# Reshaping a nanobody against a DUF3846 protein

Our target was a DUF3846 domain-containing protein from Priestia aryabhattai: MLKVIIVEPNEMPYVREIGDGLYCMRKIVGGYIECVNLGIGLTLVCNEEGKLNGLPPNRIVGGDVIAGTFFLTKREANTGDFVDLSELEIEMLMNDFCEFVIGR

Our starting binder was this nanobody: QVQLVESGGGLVQPGGSLRLSCAASGFTLSDYQNYWVRQAPGKGPEWLSHMSPDGKSTKYTDSVKGRFTISRDNAKNTLYLQMNSLKPDDTAVYYCVARGSIPGYLFYWGQGTQVTVSS

Predicted complex (target, then binder):
């Protein structure tokens, strides 16, 4: 199980434990995954073709629109393995994504 | 030109102390969230400490709580990490991070400073 932050379009982010396999990740984002580096291990996982597949716009990150549900996680530097977020990392990421709601 | 420069790393014995400095230029640290992060071989990156822009909120991860203290001198535009009771497990490269809260999601970090704790 992997502790992550789920970010759905037009919703506040929330913490969940998810299965640690690619199947669970693909089900969450609705397709093949793309990893976006948020700095020093912090990682956004989204649908690789979300805009092409017409998924709803969700948040703006680094000047780019992320489409569809995505989740926030951490990757180990040497192996690239997904690992749990700490409480400090959760607080930081929750604050970062509570105010980037697209739409009106 | 935006720059963060970490310094103060080195070799220290277990139980010792070290003070890291992070000098910022080209921007004001107190306009940003400030963090210390470390990267050790065989471990994922570890975000250790946070200071809010106004300096009134500080937070620590459990592994350093009570041993490490984040502080900032706004007049010098410099962030500090006081590290006490150092253990071999604290061996890592330490990075200073300034992160914006505005759209655009900007991160600034330096080259890092090596801390080695060994007999």
């Amino acid at each position: 199980m992997l502790k992550v932050i789920i970010v759905e379009p037009n919703e506040m982010p929330y913490v969940r434990e998810i299965g640690d396999g690619l199947y669970c990740m693909r089900k969450i984002v609705g397709g093949y995954i793309e990893c976006v580096n948020l700095g020093i291990g912090l990682t956004l996982v989204c649908n690789e073709e979300g805009k092409l597949n017409g998924l709803p716009p969700n948040r703006i990150v680094g000047g780019d629109v992320i489409a569809g549900t995505f989740f926030l996680t951490k990757r180990e530097a040497n192996t690239g393995d997904f690992v749990d977020l700490s409480e400090l990392e959760i607080e930081m990421l929750m604050n970062d994504f509570c105010e980037f709601v697209i739409g009106r | 030109q935006v720059q963060l420069v970490e310094s103060g790393g080195g070799l220290v014995q277990p139980g010792g102390s070290l003070r890291l400095s992070c000098a910022a230029s080209g921007f004001t640290l107190s306009d940003y969230q400030n963090y210390w992060v470390r990267q050790a071989p065989g471990k994922g990156p570890e975000w250790l400490s946070h200071m809010s822009p106004d300096g009134k909120s500080t937070k620590y991860t459990d592994s350093v709580k009570g041993r490490f203290t984040i502080s900032r001198d706004n007049a010098k535009n410099t962030l500090y990490l006081q590290m006490n009771s150092l253990k071999p497990d604290d061996t890592a490269v330490y990075y200073c991070v300034a992160r914006g809260s505005i759209p655009g999601y900007l991160f600034y970090w330096g080259q890092g400073t090596q801390v080695t704790v060994s007999s």

Residues are numbered sequentially along each chain, without an antibody numbering scheme. Nobody measured binding here; every structure and outcome came from a prediction model.

Let's look at the site. The target offered a strand and loop around Leu38 and Ile40, a helical face bearing Glu91, Met92 and Asp96, and a stretch from Ile60 to Gly63. The binder's framework gathered around target Ile40, while its CDR3 loop lay against target Leu38. Each mutant was made from, and compared with, the best design so far, which we'll call the parent.

## 1. Y35R, K59H, Y105Q, F107S

Once Y35R, K59H, Y105Q and F107S were made, the binder was predicted to grip more loosely than its parent. The mutations removed aromatic rings from the interface, along with binder Lys59's salt bridge to target Glu91. No reliable pose emerged, so we couldn't tell which loss mattered.

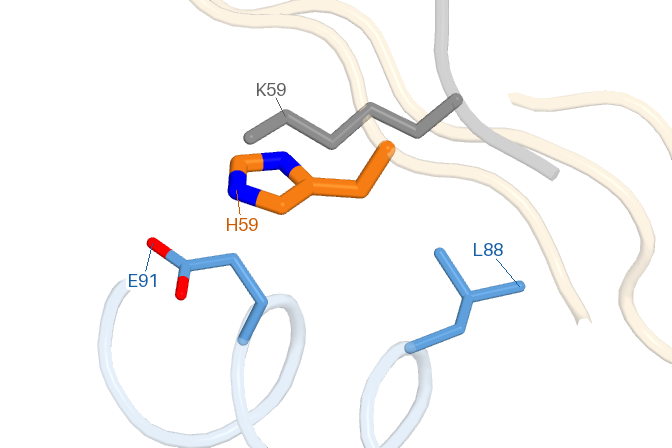
K59H beside target Leu88 and Glu91, with the old side chain gray, the new one orange and the target's residues blue. Here and below, any dashes link polar atoms that lie close in one sampled model; the text goes by what most predictions agree on, which may be fewer bonds.

## 2. Y105F, F107Q

For predicted binding, Y105F with F107Q was harmful. Binder Tyr105 and Phe107 had both rested on target Leu38. One lost its hydroxyl and the other traded its ring for a polar amide, perhaps spoiling that packing, but the model couldn't place the mutant with confidence.

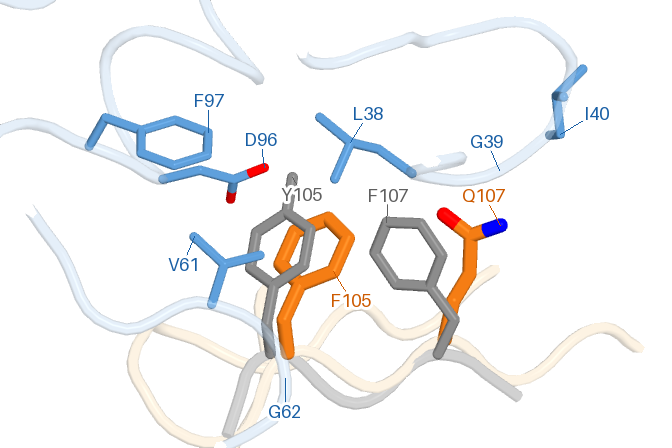
Y105F and F107Q near target Leu38, Gly39, Val61 and Asp96.

## 3. P53R, P103S

According to the structural model, P53R with P103S greatly increased binding. Neither proline had made steady contact, nor did binder Arg53. But binder Ser103 settled against target Ile60 and formed backbone hydrogen bonds with Gly62 and Gly63, while binder Ile102 also bonded to that Gly62.

Proline restricts the backbone and has no amide hydrogen to donate, so replacing it plausibly let CDR3 pair with the target's loop, although neither mutation was tested alone. This became the parent.

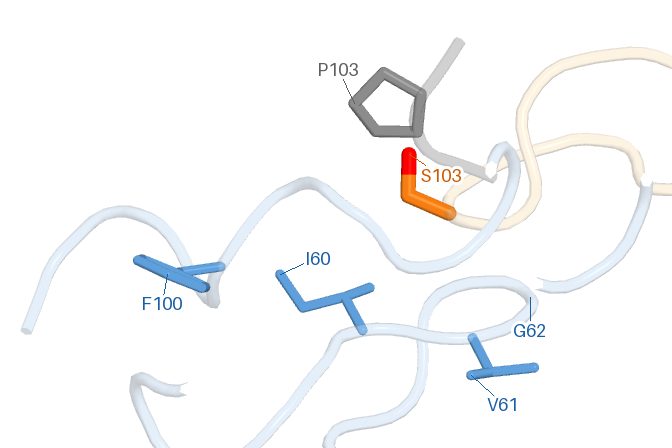
P103S near target Ile60, Val61, Gly62 and Phe100.

## 4. Y35E, F107T

Y35E with F107T sharply weakened predicted binding. Binder Tyr35 had covered target Leu88 and Met92, and binder Phe107 had covered target Leu38 and Gly39. A carboxylate and a small polar side chain may have been poor replacements together, though there was no dependable pose to inspect.

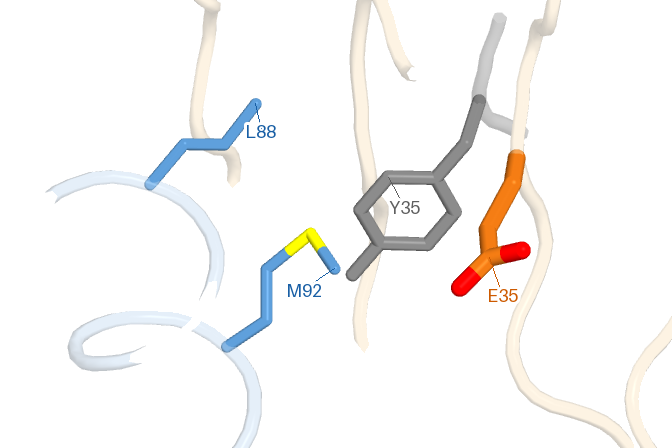
Y35E beside target Leu88 and Met92.

## 5. S52N

With S52N in place, the binder was expected to hold on about as tightly as its parent. Neither serine nor asparagine at this CDR2 position touched the target steadily, which fitted the result. We kept the parent.

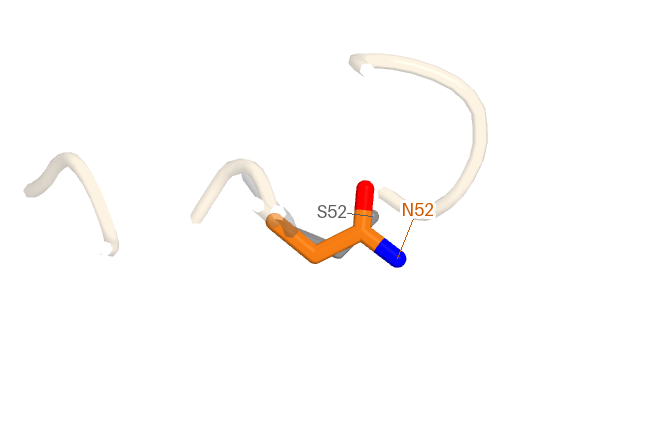
S52N, with no target residue close enough to draw.

## 6. Y35R, F107L

For modelled binding, Y35R with F107L was detrimental. Binder Arg35 stayed on target Met92 and gained a salt bridge to Asp96, but left Leu88. Binder Leu107 only grazed target Leu38 and Gly39, and binder Arg99 and Ile102 each lost some packing. The new charge pair apparently didn't cover those costs.

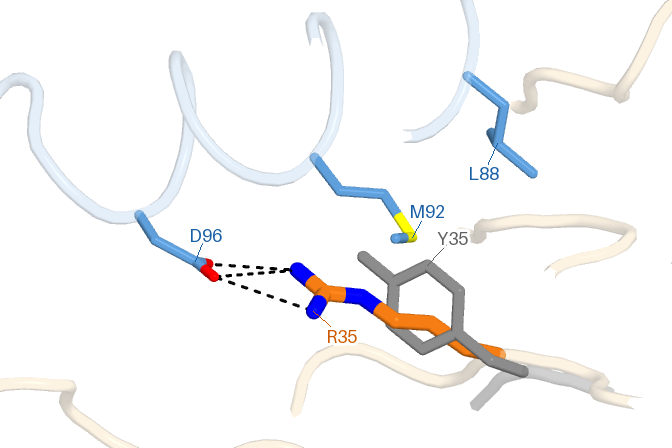
Y35R near target Leu88, Met92 and Asp96.

## 7. G104T

In the model, G104T increased binding. Like the glycine before it, binder Thr104 hardly touched target Gly62. The gain appeared next door, where binder Tyr105 now packed against target Leu38 and hydrogen-bonded to the backbone of Gly39. Threonine is less flexible than glycine and may have steadied the loop. We carried it forward.

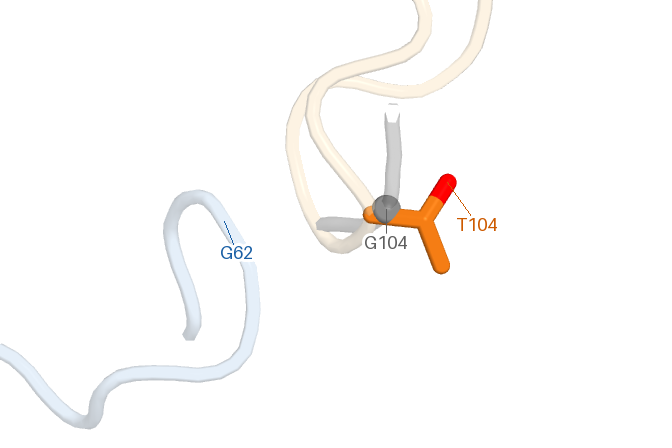
G104T beside target Gly62.

## 8. S103G, F107W

S103G with F107W was predicted to weaken binding severely. Binder Ser103 had paired with target Gly62 and Gly63, and binder Phe107 had leaned on target Leu38. Glycine may have loosened the loop, or tryptophan crowded it; the pose was too uncertain to say.

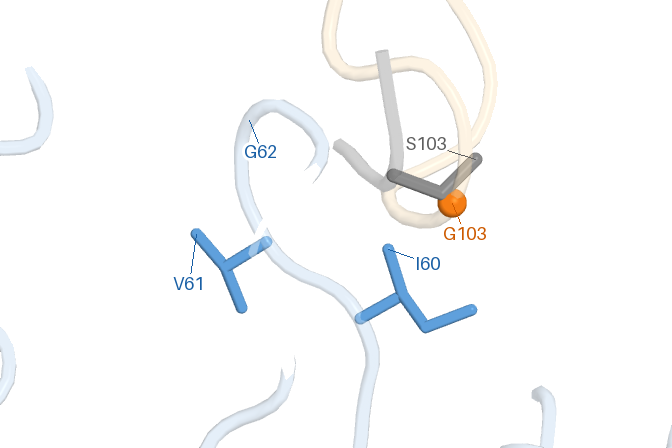
S103G near target Ile60, Val61 and Gly62.

## 9. N34M, S103E, Y105L, F107Q

After N34M, S103E, Y105L and F107Q, the computed grip was looser than the parent's. Binder Glu103 kept the backbone pairing and reached target Phe100, and binder Arg53 gained a salt bridge to target Glu99. However, binder Leu105 couldn't make tyrosine's hydrogen bond, Gln107 made only glancing contact, and Pro45 let go of target Lys74. Those losses may have outweighed the gains. Binder position 34 had no steady contact before or after.

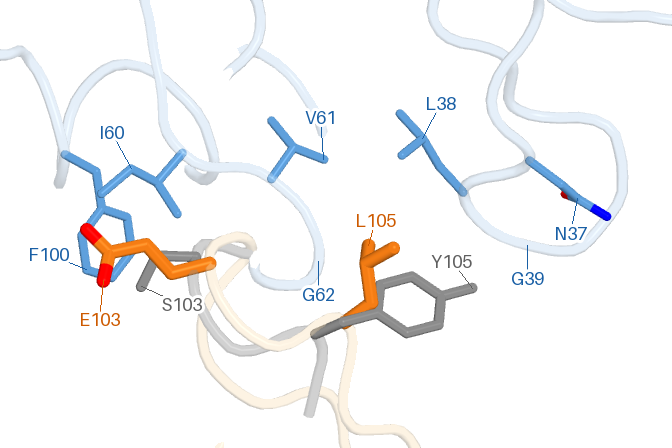
S103E and Y105L near target Leu38, Ile60, Val61, Gly62 and Phe100.

## 10. K59L, I102V, S103T, F107I

For predicted binding, combining K59L, I102V, S103T and F107I was very harmful. Binder Leu59 still touched target Glu91 but had no charge for the salt bridge. In CDR3, the shorter Val102 lost target Val61, Thr103 lacked the bond to target Gly62, and Ile107 only brushed target Leu38. No single mutation could take the blame.

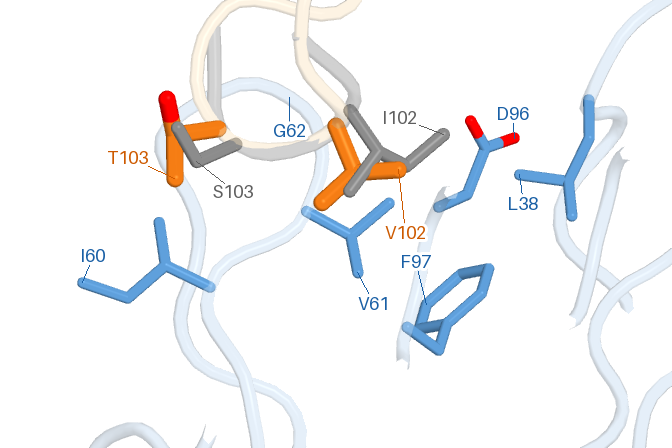
I102V and S103T near target Ile60, Val61, Gly62, Asp96 and Phe97.

## 11. R99K, S103D

According to the model, R99K with S103D greatly decreased binding. Yet binder Lys99 kept the salt bridge to target Asp96, and binder Asp103 kept the backbone pairing while adding target Phe100. Binder Phe107 did slip off target Leu38, but the contacts didn't explain so large a drop.

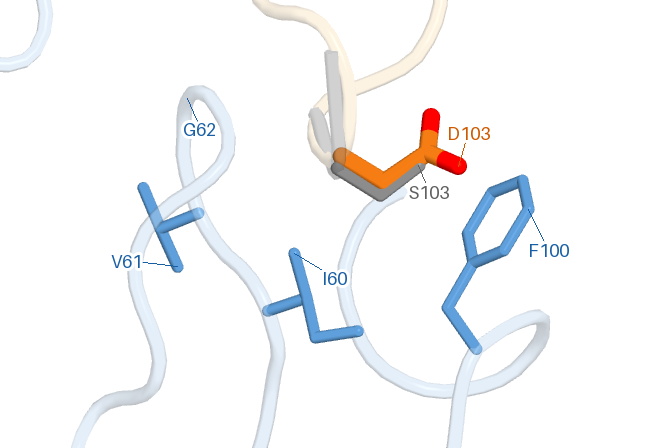
S103D near target Ile60, Val61, Gly62 and Phe100.

## 12. Y35D, V97S, I102P, F107L

Together, Y35D, V97S, I102P and F107L had little effect on predicted binding. Binder Asp35 and Pro102 gave up their predecessors' packing, Ser97 lost a faint touch on target Ile40, and the backbone bonds to target Gly62 disappeared. Binder Leu107 lay on target Gly39 instead of Leu38. New contacts may have compensated, including a hydrogen bond from binder Gln33 to target Asp96 and packing of binder Tyr95 on target Ile40. The parent stayed.

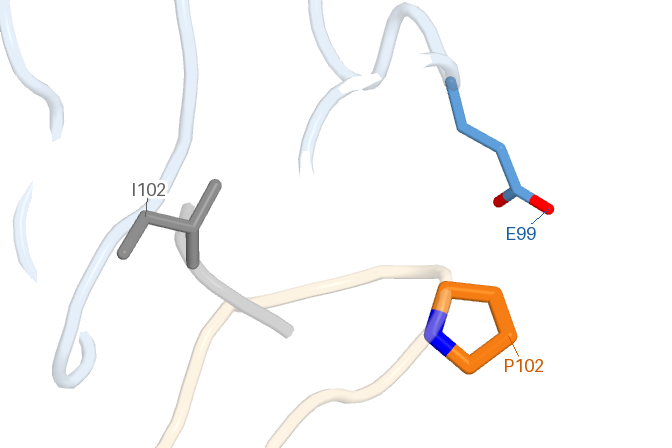
I102P near target Glu99, with the old binder laid onto the new pose.

## 13. Q33N, S101Y, S103T, Y105N

Once Q33N, S101Y, S103T and Y105N were made, the binder was predicted to grip more tightly than its parent. Binder Asn105 exchanged tyrosine's contacts for a hydrogen bond to the backbone of target Asn37 and packing against Val61. A short amide may have suited that strand, though the credit belonged to the whole set. Binder Thr103 preserved serine's contacts, while Asn33 and Tyr101 made no steady ones. All four mutations went into the new parent.

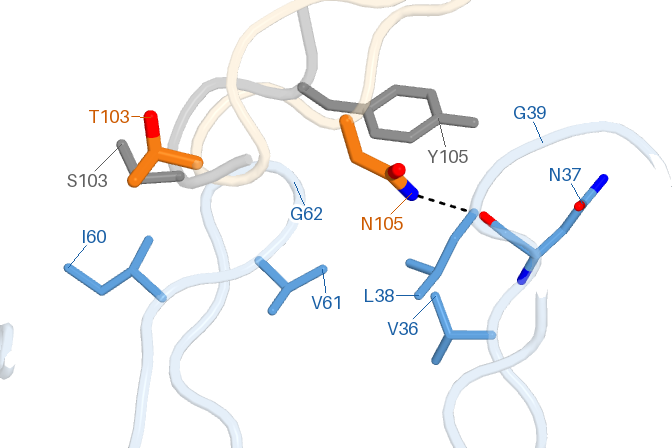
S103T and Y105N near target Asn37, Leu38, Ile60, Val61 and Gly62.

## 14. N105L

For computed binding, N105L was harmful. Binder Leu105 found target Leu38 and Gly62, and binder Thr103 reached target Phe100, but the bond to target Asn37 and the packing against Val61 were lost from position 105. That suggested the amide was worth more here than extra hydrophobic surface.

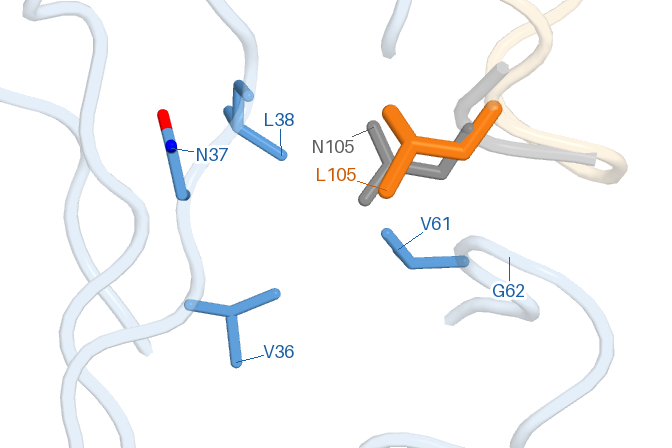
N105L near target Asn37, Leu38, Val61 and Gly62.

## 15. Y35R, N105L

The model indicated that Y35R with N105L decreased binding. Binder Arg35 added a hydrogen bond to the backbone of target Met92 and a salt bridge to Asp96. Meanwhile, the bond to target Asn37 vanished again, as did framework hydrogen bonds to target Ile40 and Lys74. Richer contact with the helix apparently couldn't rescue the leucine mutant.

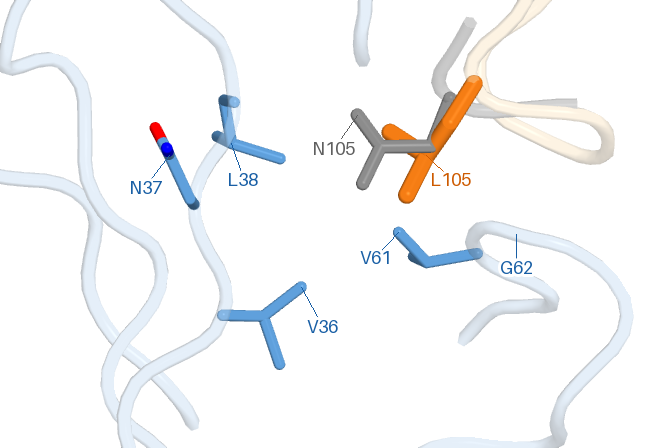
N105L beside target Val36, Asn37, Leu38, Val61 and Gly62.

## 16. T103Y, T104L, N105M, F107Y

T103Y, T104L, N105M and F107Y greatly weakened modelled binding. Binder Tyr103 and Leu104 kept their predecessors' contacts, but Met105 and Tyr107 both lost touch with target Asn37. Binder Ile102 left target Val61, and binder Asp62 came close to the similarly charged target Glu87. The bulkier loop may have shifted the whole fit.

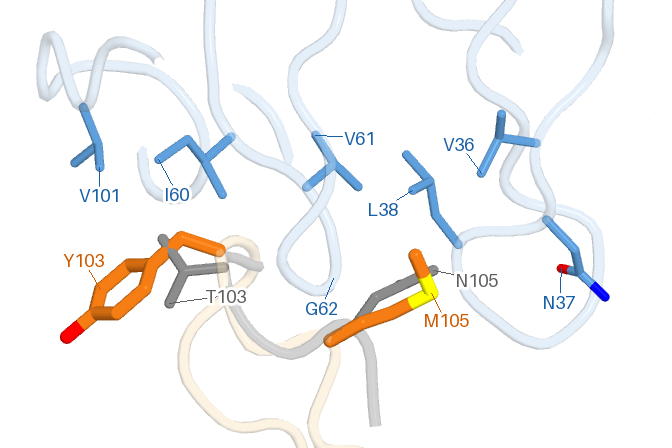
T103Y and N105M near target Asn37, Ile60, Val61 and Gly62.

## 17. N105L, L106V

With N105L and L106V, the expected grip was about the same as the parent's. The contacts changed just as they had with N105L alone, and binder position 106 never steadily touched the target. Valine may have compensated through loop shape, but the contacts didn't show how. The bond to target Asn37 therefore seemed dispensable in this setting. We kept the parent.

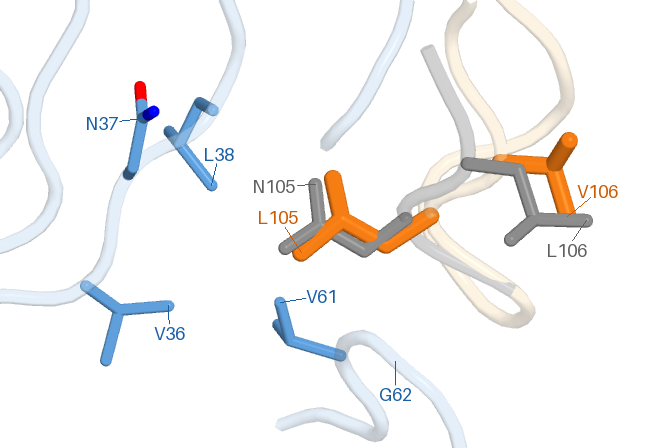
N105L and L106V near target Asn37, Leu38, Val61 and Gly62.

## 18. N34M

For predicted binding, N34M was very damaging. Binder Asn34, in CDR1, had no steady target contact to lose, yet the mutant couldn't be placed reliably. Asparagine may have supported the binder's own structure, although mutant 9 had held a pose with methionine there, so the cause remained unclear.

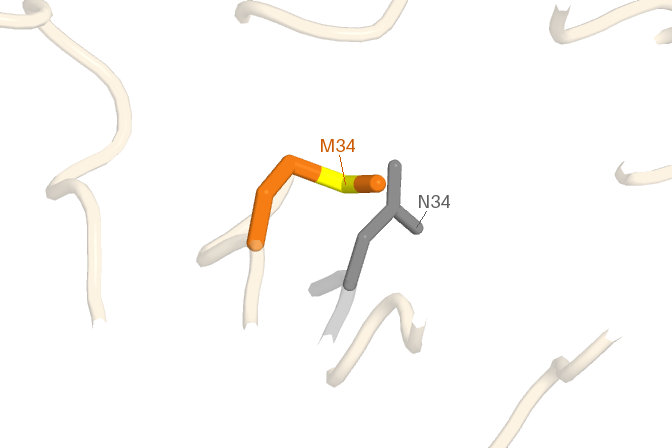
N34M, with no target residue near enough to show.

## What this target wanted

The best design was mutant 13, with far better predicted binding than the start. It carried Q33N, P53R, S101Y, P103T, G104T and Y105N, and its interface was modelled with moderate confidence.

Here is its sequence: QVQLVESGGGLVQPGGSLRLSCAASGFTLSDYNNYWVRQAPGKGPEWLSHMSRDGKSTKYTDSVKGRFTISRDNAKNTLYLQMNSLKPDDTAVYYCVARGYITTNLFYWGQGTQVTVSS

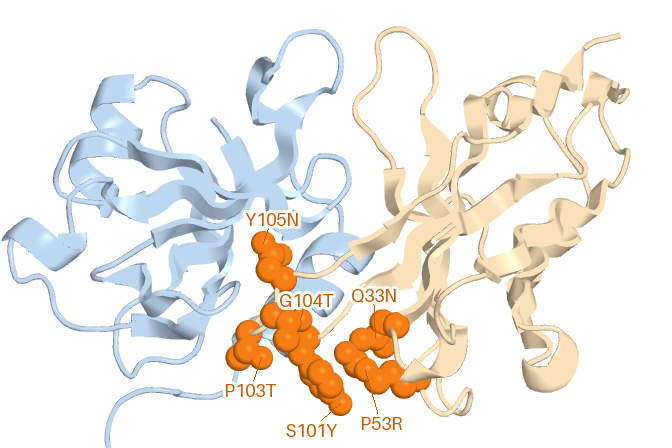
The whole final complex, with the target pale blue, the binder pale orange and side chains that differ from the start as orange spheres.

So what should we take away? The predictions favored a hydrophobic cradle for target Ile40, built from binder Val37, Pro45, Trp47, Tyr95, Val97 and Trp109, though most of these were never varied. Along the helix, they favored binder Tyr35 against target Met92, with positive binder Lys59 and Arg99 facing target Glu91 and Asp96, respectively.

In CDR3, they favored a backbone able to pair with target Gly62 and Gly63, with hydrophobic isoleucine at binder position 102, serine or threonine at 103, and threonine at 104. Binder Asn105 supplied a small hydrogen-bonding side chain, and Phe107 a ring over target Leu38.

They gave reason to avoid proline at binder position 103, glycine at 104, methionine at 34, and leucine as a lone change at 105. Replacing binder Phe107 never came with a gain, although it was never tested alone. And every mutant with binder Arg35 fared worse, even when it made a new salt bridge: in these predictions, an added contact had to be weighed against what was lost elsewhere.